Shaping a minibinder against a transposase zinc finger

The target is the zinc finger of an IS204/IS1001/IS1096/IS1165 transposase from an unclassified Candidatus Kentron, possibly one domain of the protein.

Target: MRDTDLYTRILGVEAPWQVSIVEVEMAKREIVVQVERKTGAKLCCPIRGKESPGYDSRRRRWRHLDTCQYKTILDGNVPRVECPEHGVVTTWVPWAEPNSGFTAMFEALVIDWLKEGTTSAVSRLMGLSWNAIDGMMQRAVKRGLARRGKIRARRLGIDETAFKKRHDYVTIVSDQSGGKVLHVGSDRKKAGLKEWYESLPAGD

Starting binder: GEEDEEEKRRIRALLEMYAERAQALIERMRRAGDVELAEFFRIIRRAIEGLISFLDDAGDEDLDLIKIYLRYIERILDSFQ

Backbone model:
């Protein structure tokens, strides 16, 4: 049970969510973290923010930050509600954007790595498909465009080798952190990316 | 041991520093009207505070996991500077 307490803290989750089980799937090299809602927790429409009747629940999985050579997977049931104004909608979870198979922390890390590395390098290092990386970039662009209000919902593009497009993603994300991307040394470069990943402690 | 307590003190100091940086980011995002990004940083700050409160009871394996997440938190927060 100490593992569930530690993982609840690591994930920064709060009521009504909690970690119920942590299991190691050695054959798959996965740590599976079961997340659950407390029984009787209030269900709300994510769009209007008011209590709505439960409709059903769907099992969801999200990839979280790796633990050494192990993937960390969040697994839980996510309620849908029947909102009087919006119909059947999926409730939101604190750790992930809607329709994402990845936690927000995981996506932030990948986007940071794409500032310095190629899509091919990040795909290989993280074990991610091209489609997964594209989805993360599209969500990051959509967030940046909504914040700026200047640019229509145009995609930056699907060409992962386009250096200019990756800089546009970085600029959009950085404007929300207080203005400007500052280039502060080589550890944000390609050489720093691989070294940083390999510097993570061995978990055993 | 004395070495374990010294390591815990170093880890606590780093976590406290990153909690302050996360709090500053929360406040900056709130001033900019970015509620979603402010919430992202709030979750990270809560995680850091949870790790600090767990640290006194941490064994060796717990410390290894805490150090892994400290490195992730550092990388993520540094990317927003």
């Amino acid at each position: 049970m100490r593992d569930t307490d530690l993982y609840t803290r690591i994930l920064g989750v709060e009521a009504p969510w909690q970690v119920s089980i942590v299991e190691v799937e050695m054959a798959k090299r996965e740590i599976v973290v079961q997340v659950e809602r407390k029984t009787g927790a209030k269900l709300c429409c994510p769009i209007r923010g008011k209590e709505s009747p439960g409709y059903d629940s769907r099992r969801r999985r999200w990839r979280h930050l790796d633990t050494c050579q192990y993937k960390t997977i969040l697994d839980g049931n996510v309620p849908r509600v029947e909102c009087p104004e919006h119909g059947v909608v999926t409730t939101w979870v604190p750790w992930a954007e809607p329709n994402s198979g990845f936690t927000a922390m995981f996506e932030a890390l990948v986007i940071d790595w794409l500032k310095e590395g190629t899509t091919s390098a990040v795909s290989r290092l993280m074990g991610l498909s091209w489609n997964a990386i594209d989805g993360m970039m599209q969500r990051a662009v959509k967030r940046g465009l909504a914040r700026r209000g200047k640019i229509r919902a145009r995609r930056l593009g699907i060409d992962e080798t386009a250096f200019k497009k990756r800089h546009d993603y970085v600029t959009i994300v950085s404007d929300q952190s207080g203005g400007k991307v500052l280039h502060v040394g080589s550890d944000r470069k390609k050489a720093g990316l691989k070294e940083w990943y390999e510097s993570l402690p061995a978990g055993d | 041991g004395e070495e374990d307590e010294e390591e815990k003190r170093r880890i606590r100091a780093l976590l406290e520093m990153y909690a302050e940086r996360a709090q500053a980011l929360i406040e900056r995002m709130r001033r900019a009207g970015d509620v979603e990004l402010a919430e992202f940083f709030r979750i990270i700050r809560r995680a850091i505070e949870g790790l600090i409160s767990f640290l006194d009871d941490a064994g060796d394996e717990d410390l290894d996991l805490i150090k892994i997440y400290l490195r992730y938190i550092e990388r993520i927060l540094d990317s927003f500077q």

The site combines nonpolar target residues, including Ile10, Leu65, Met105 and Leu109, with charged ones such as Arg9, Glu14 and Asp112. The 81-residue binder meets it mainly through helices 2 and 3. Nothing was measured: all structures and effects on binding are computed. Each mutant is made from, and compared with, the best design so far, called the incumbent. Mutated positions always belong to the binder.

What do Glu36 to Arg and Asp57 to Glu do in helix 2?

Prediction: The mutant binds more weakly and is dropped. Arg36 gains a salt bridge to target Glu97. Glu57 pairs with target Arg9 but also nears Asp5, whose like charge may offset the gain. Binder Gly50 loses its backbone hydrogen bond to Arg9.

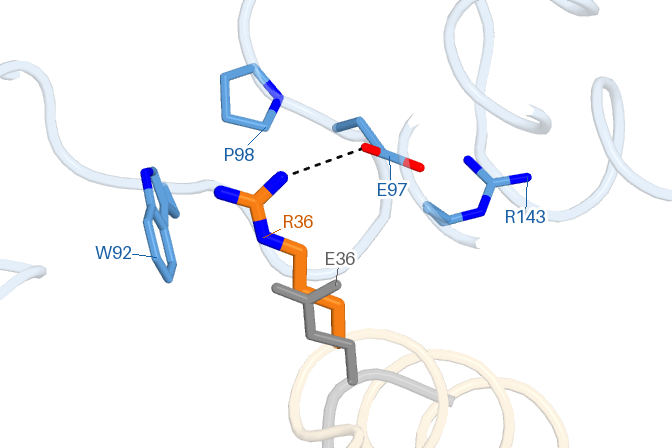
Glu36 to Arg near target Trp92 and Glu97, with the old side chain gray, the new orange and target residues blue. These views use one predicted model apiece and draw its polar contacts as dashes; a bond that most other predictions lack is treated as absent in the text.

What about Gly50 to Glu in helix 2, with Arg75 to His in helix 3?

Prediction: The pair is severely damaging and is discarded. The mutant cannot be placed reliably, so only the old contacts offer clues. Arg75 bridged to target Asp112 and Glu116, which a shorter, mostly neutral histidine would struggle to do. Glutamate may also crowd the spot where Gly50 approached target Arg9.

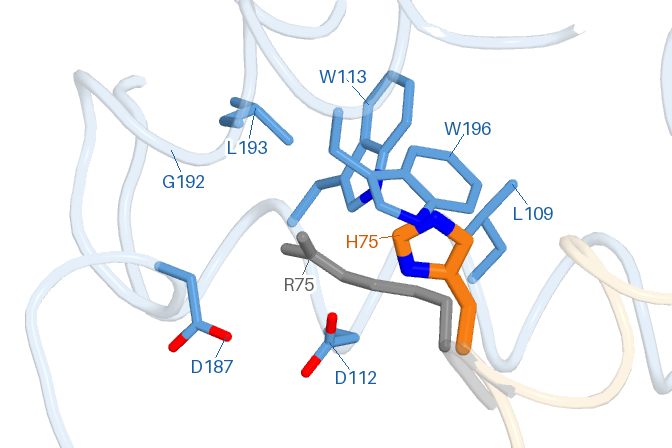
Arg75 to His, laid onto the incumbent's pose, near target Leu109, Asp112 and Trp113.

How does Glu36 to Arg fare alongside Leu37 to Gln and, in helix 3, Leu65 to Ile?

Prediction: The modelled interface improves, making this the incumbent. Arg36 now lies against target Trp92, while Gln37 only grazes the target. Ile65 keeps target Leu6 and trades Tyr7 and Ile10 for Thr67. Binder Ile44 and Leu51 gain contact with target Met105 and Ile10, respectively, so better nonpolar packing may explain the result.

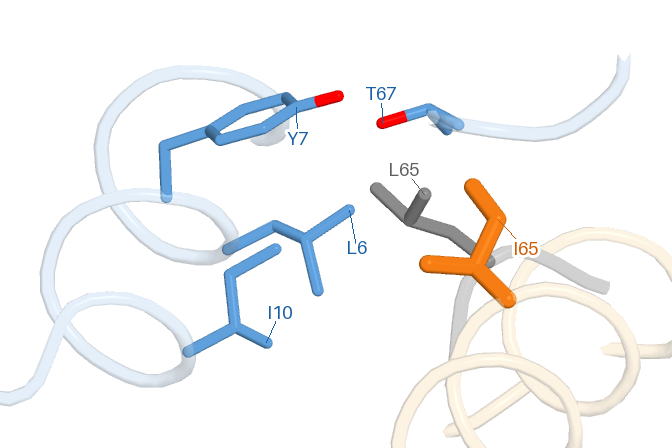
Leu65 to Ile among target Leu6, Tyr7, Ile10 and Thr67.

What follows from Ile43 to Thr, Ile44 to His and Phe54 to Leu, all in helix 2?

Prediction: Binding is expected to weaken, and the incumbent stays. Thr43 and Leu54 keep their predecessors' partners, but the pose moves, and both His44 and binder Phe40 lose their packing against target Met105. A polar ring may suit that greasy methionine poorly.

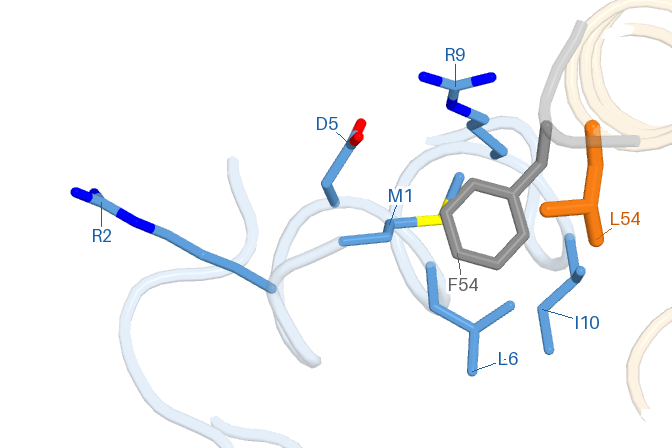
Phe54 to Leu near target Met1, Leu6 and Arg9.

What happens with Ile43 to Gln and, in helix 3, Ile68 to Gln?

Prediction: This mutant binds more tightly and takes over. Gln43 still rests on target Pro94. Where Ile68 merely touched target Cys68, Gln68 hydrogen-bonds to its backbone and contacts Thr67. An amide plausibly suits this loop's available backbone, though the two mutations are not separated.

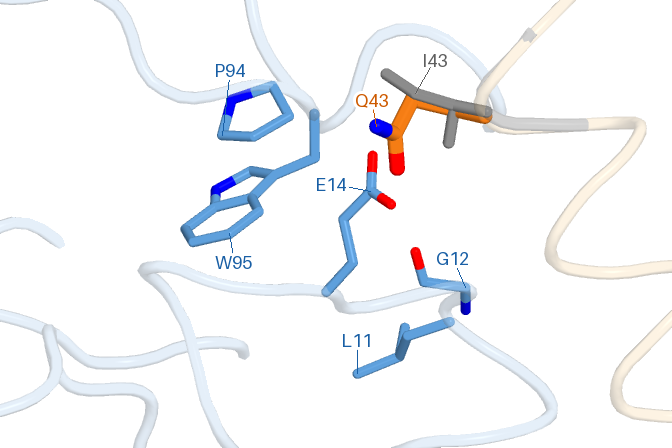
Ile43 to Gln near target Gly12, Pro94 and Trp95.

What is the effect of Asp34 to Asn in a loop, plus Glu39 to Arg and Asp57 to Glu in helix 2?

Prediction: They are tolerated without a clear gain, and are not kept. Asn34 gives up a faint contact with target Arg147. Arg39 removes a like charge beside target Glu14 but finds no partner. Glu57 again sits between attractive Arg9 and repulsive Asp5 on the target.

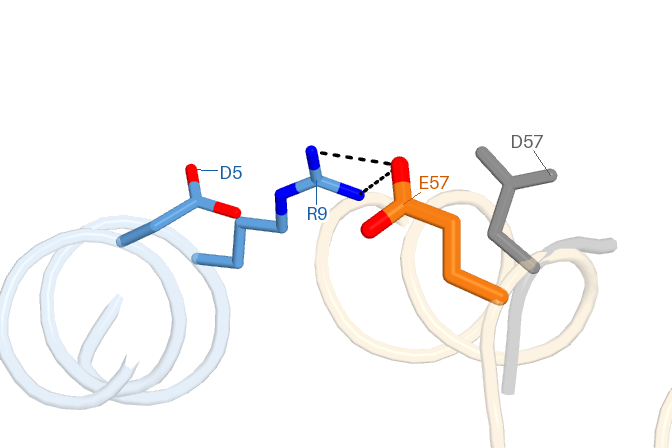
Asp57 to Glu beside target Asp5 and Arg9.

And Gln43 to Ile with Phe54 to Ala?

Prediction: Binding is about unchanged, so the incumbent remains. Ile43 keeps target Pro94. Ala54 touches target Met1 in place of Leu6 and Arg9. Binder Asp57 now pairs with Arg9 and binder Asp62 hydrogen-bonds to the Met1 backbone, perhaps compensating for the lost ring.

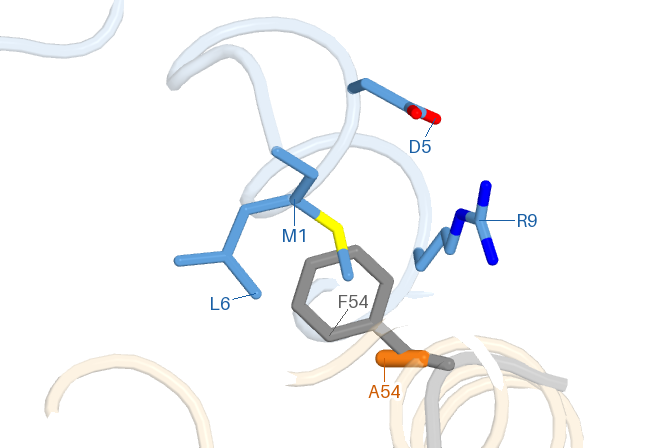
Phe54 to Ala near target Met1, Leu6 and Arg9.

What comes of Phe40 to Trp and Gln43 to Asn in helix 2, with Tyr69 to Leu in helix 3?

Prediction: The modelled interface deteriorates, and the mutant is set aside. Trp40 covers the same nonpolar patch as Phe40, and Asn43 exchanges target Pro94 for a hydrogen bond to the Leu11 backbone. Leu69 loses the tyrosine's contact with target His64 and its hydrogen bonds to Thr67 and the Leu65 backbone, a plausible cost.

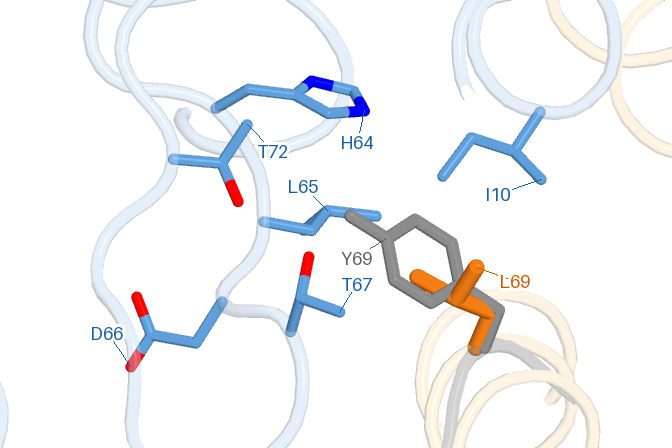
Tyr69 to Leu among target Ile10, His64, Leu65 and Thr67.

How do Phe40 to Asn and Gln68 to Phe compare with the incumbent?

Prediction: The mutant binds far more weakly and is rejected. Small, polar Asn40 retains target Ala104 but leaves Met105 and Ala108. Phe68 lies against target Thr67 and Cys68 yet cannot form glutamine's hydrogen bond. Each swap seems to mismatch the surface it faces.

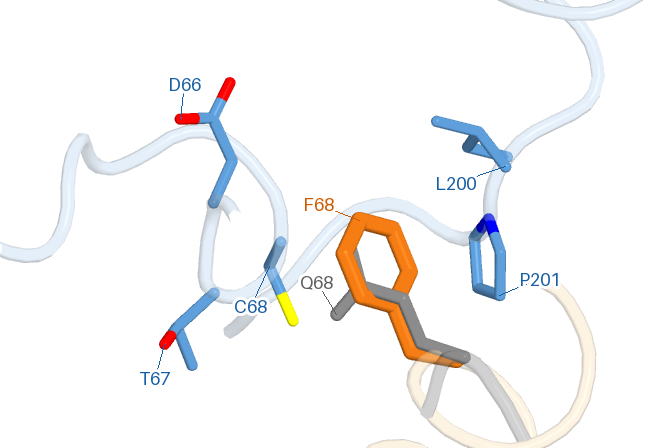
Gln68 to Phe beside target Thr67 and Cys68.

What do Arg36 to Glu, Gln43 to Met and Gln68 to Glu bring?

Prediction: The combination is very damaging, leaving the incumbent in place. The binder repositions, Glu36 loses target Trp92, and Met43 moves from target Pro94 to Ala96 and Ala104. Glu68 keeps glutamine's contacts but adds a charge. The contacts do not readily explain so large a drop.

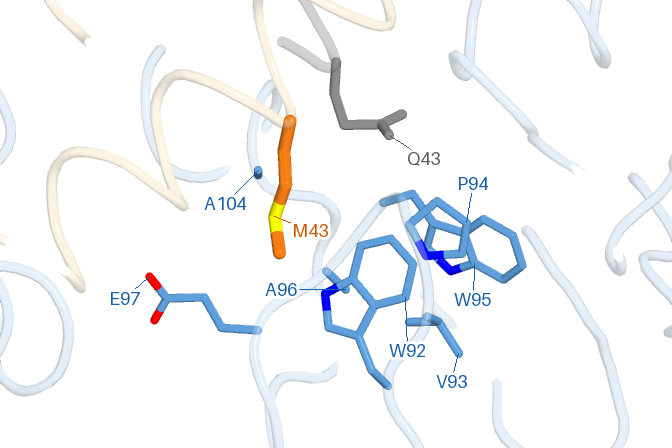
Gln43 to Met near target Pro94, Ala96 and Ala104.

What about Ala47 to Gly in helix 2 and Tyr72 to Phe in helix 3?

Prediction: Binding weakens, and neither is carried forward. Position 47 only skims the target either way, but glycine tends to destabilize helices. Phe72 reaches target Trp196 and Leu200 in a shifted pose, yet lacks the hydroxyl that probably made the hydrogen bond to the target's Asp66 backbone.

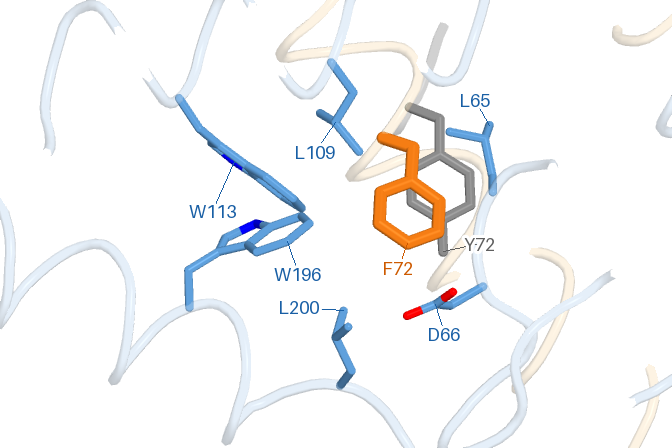
Tyr72 to Phe among target Leu65, Asp66, Leu109 and Trp196.

How does helix 3 respond to Ile65 to Asp and Tyr69 to Phe?

Prediction: The modelled interface worsens, so the incumbent stands. Asp65 leaves target Thr67 and puts a charge against nonpolar Leu6. Phe69 retains target Ile10 and Leu65 but, like Leu69, loses the tyrosine's hydrogen bonds, suggesting that the hydroxyl matters.

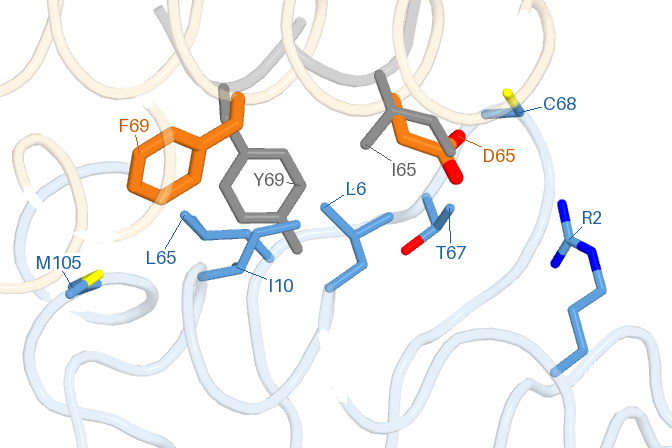
Tyr69 to Phe and Ile65 to Asp near target Leu6, Ile10, Leu65 and Thr67.

What does Ala32 to Glu in helix 1 do together with Phe54 to Ala?

Prediction: The pair is advantageous and becomes the incumbent. Position 32, previously without a steady partner, hydrogen-bonds through its backbone to target Arg154, whose positive charge may favor glutamate. Ala54 gives up target Leu6 but keeps Arg9. Binder Asp57 and Asp62 again engage target Arg9 and Met1, perhaps because the ring is out of the way.

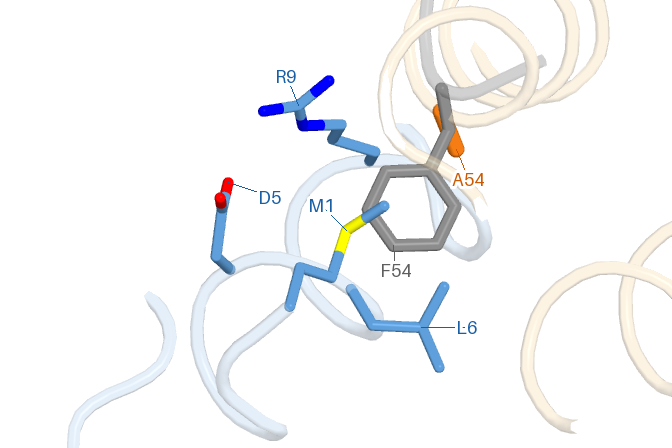
Phe54 to Ala with target Met1, Asp5, Leu6 and Arg9.

What is the result of Arg42 to Asn in helix 2 and Ile76 to Phe in helix 3?

Prediction: The mutant binds more weakly and is not retained. Neutral Asn42 forfeits the salt bridge to target Glu14. Phe76 adds target Leu65 to the isoleucine's contacts, but binder Ile44 loses target Met105, so the bulkier ring may disturb neighboring packing.

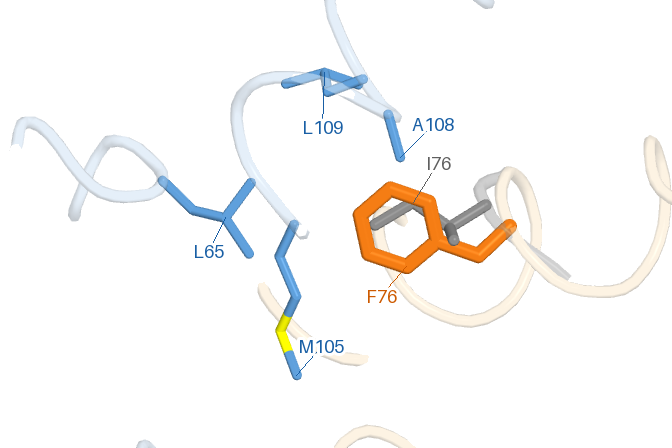
Ile76 to Phe among target Leu65, Met105, Ala108 and Leu109.

What happens with Gln43 to Ile and Ala54 to Phe?

Prediction: These reversions are damaging, and the incumbent holds. Ile43 stays on target Pro94 and Phe54 regains target Leu6. However, binder Asp34 and Asp57 lose their salt bridges to target Arg147 and Arg9, and binder Asp62 loses its bond to target Met1. This fits the idea that the ring obstructs nearby polar contacts.

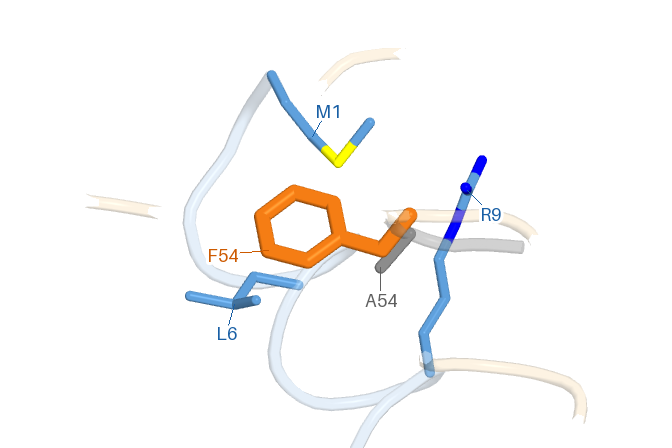
Ala54 to Phe near target Met1, Leu6 and Arg9.

The best design overall carries Ala32 to Glu, Glu36 to Arg, Leu37 to Gln, Ile43 to Gln, Phe54 to Ala, Leu65 to Ile and Ile68 to Gln. It is predicted to bind far more tightly than the start, with a confidently modelled interface.

Final binder: GEEDEEEKRRIRALLEMYAERAQALIERMRREGDVRQAEFFRQIRRAIEGLISALDDAGDEDLDIIKQYLRYIERILDSFQ

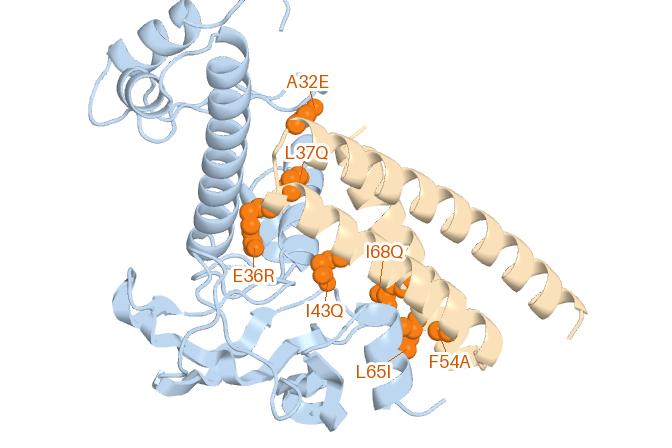
The final complex, with the target pale blue, the binder pale orange and side chains that differ from the start as orange spheres.

What does this target want from a binder? Because mutations came in groups, preferences at single positions are inferences. The predictions favor nonpolar Phe40, Ile44 and Ile76 around target Met105, and Leu51 against target Ile10. Along the target loop from His64 to Cys68, they favor side chains that both pack and hydrogen-bond: Gln68, Tyr69 and Tyr72. Binder Arg42 and Arg46 complement target Glu14, Arg75 complements target Asp112 and Glu116, and Asp34 and Asp57 meet target Arg147 and Arg9. Alanine at 54 appears useful in the company of Glu32 and Gln43.

The predictions argue against polar replacements at binder positions 40 and 44, removing either tyrosine hydroxyl, giving up the positive charge at 42 or 75, adding bulk at 76, and placing acids at 50 or 65.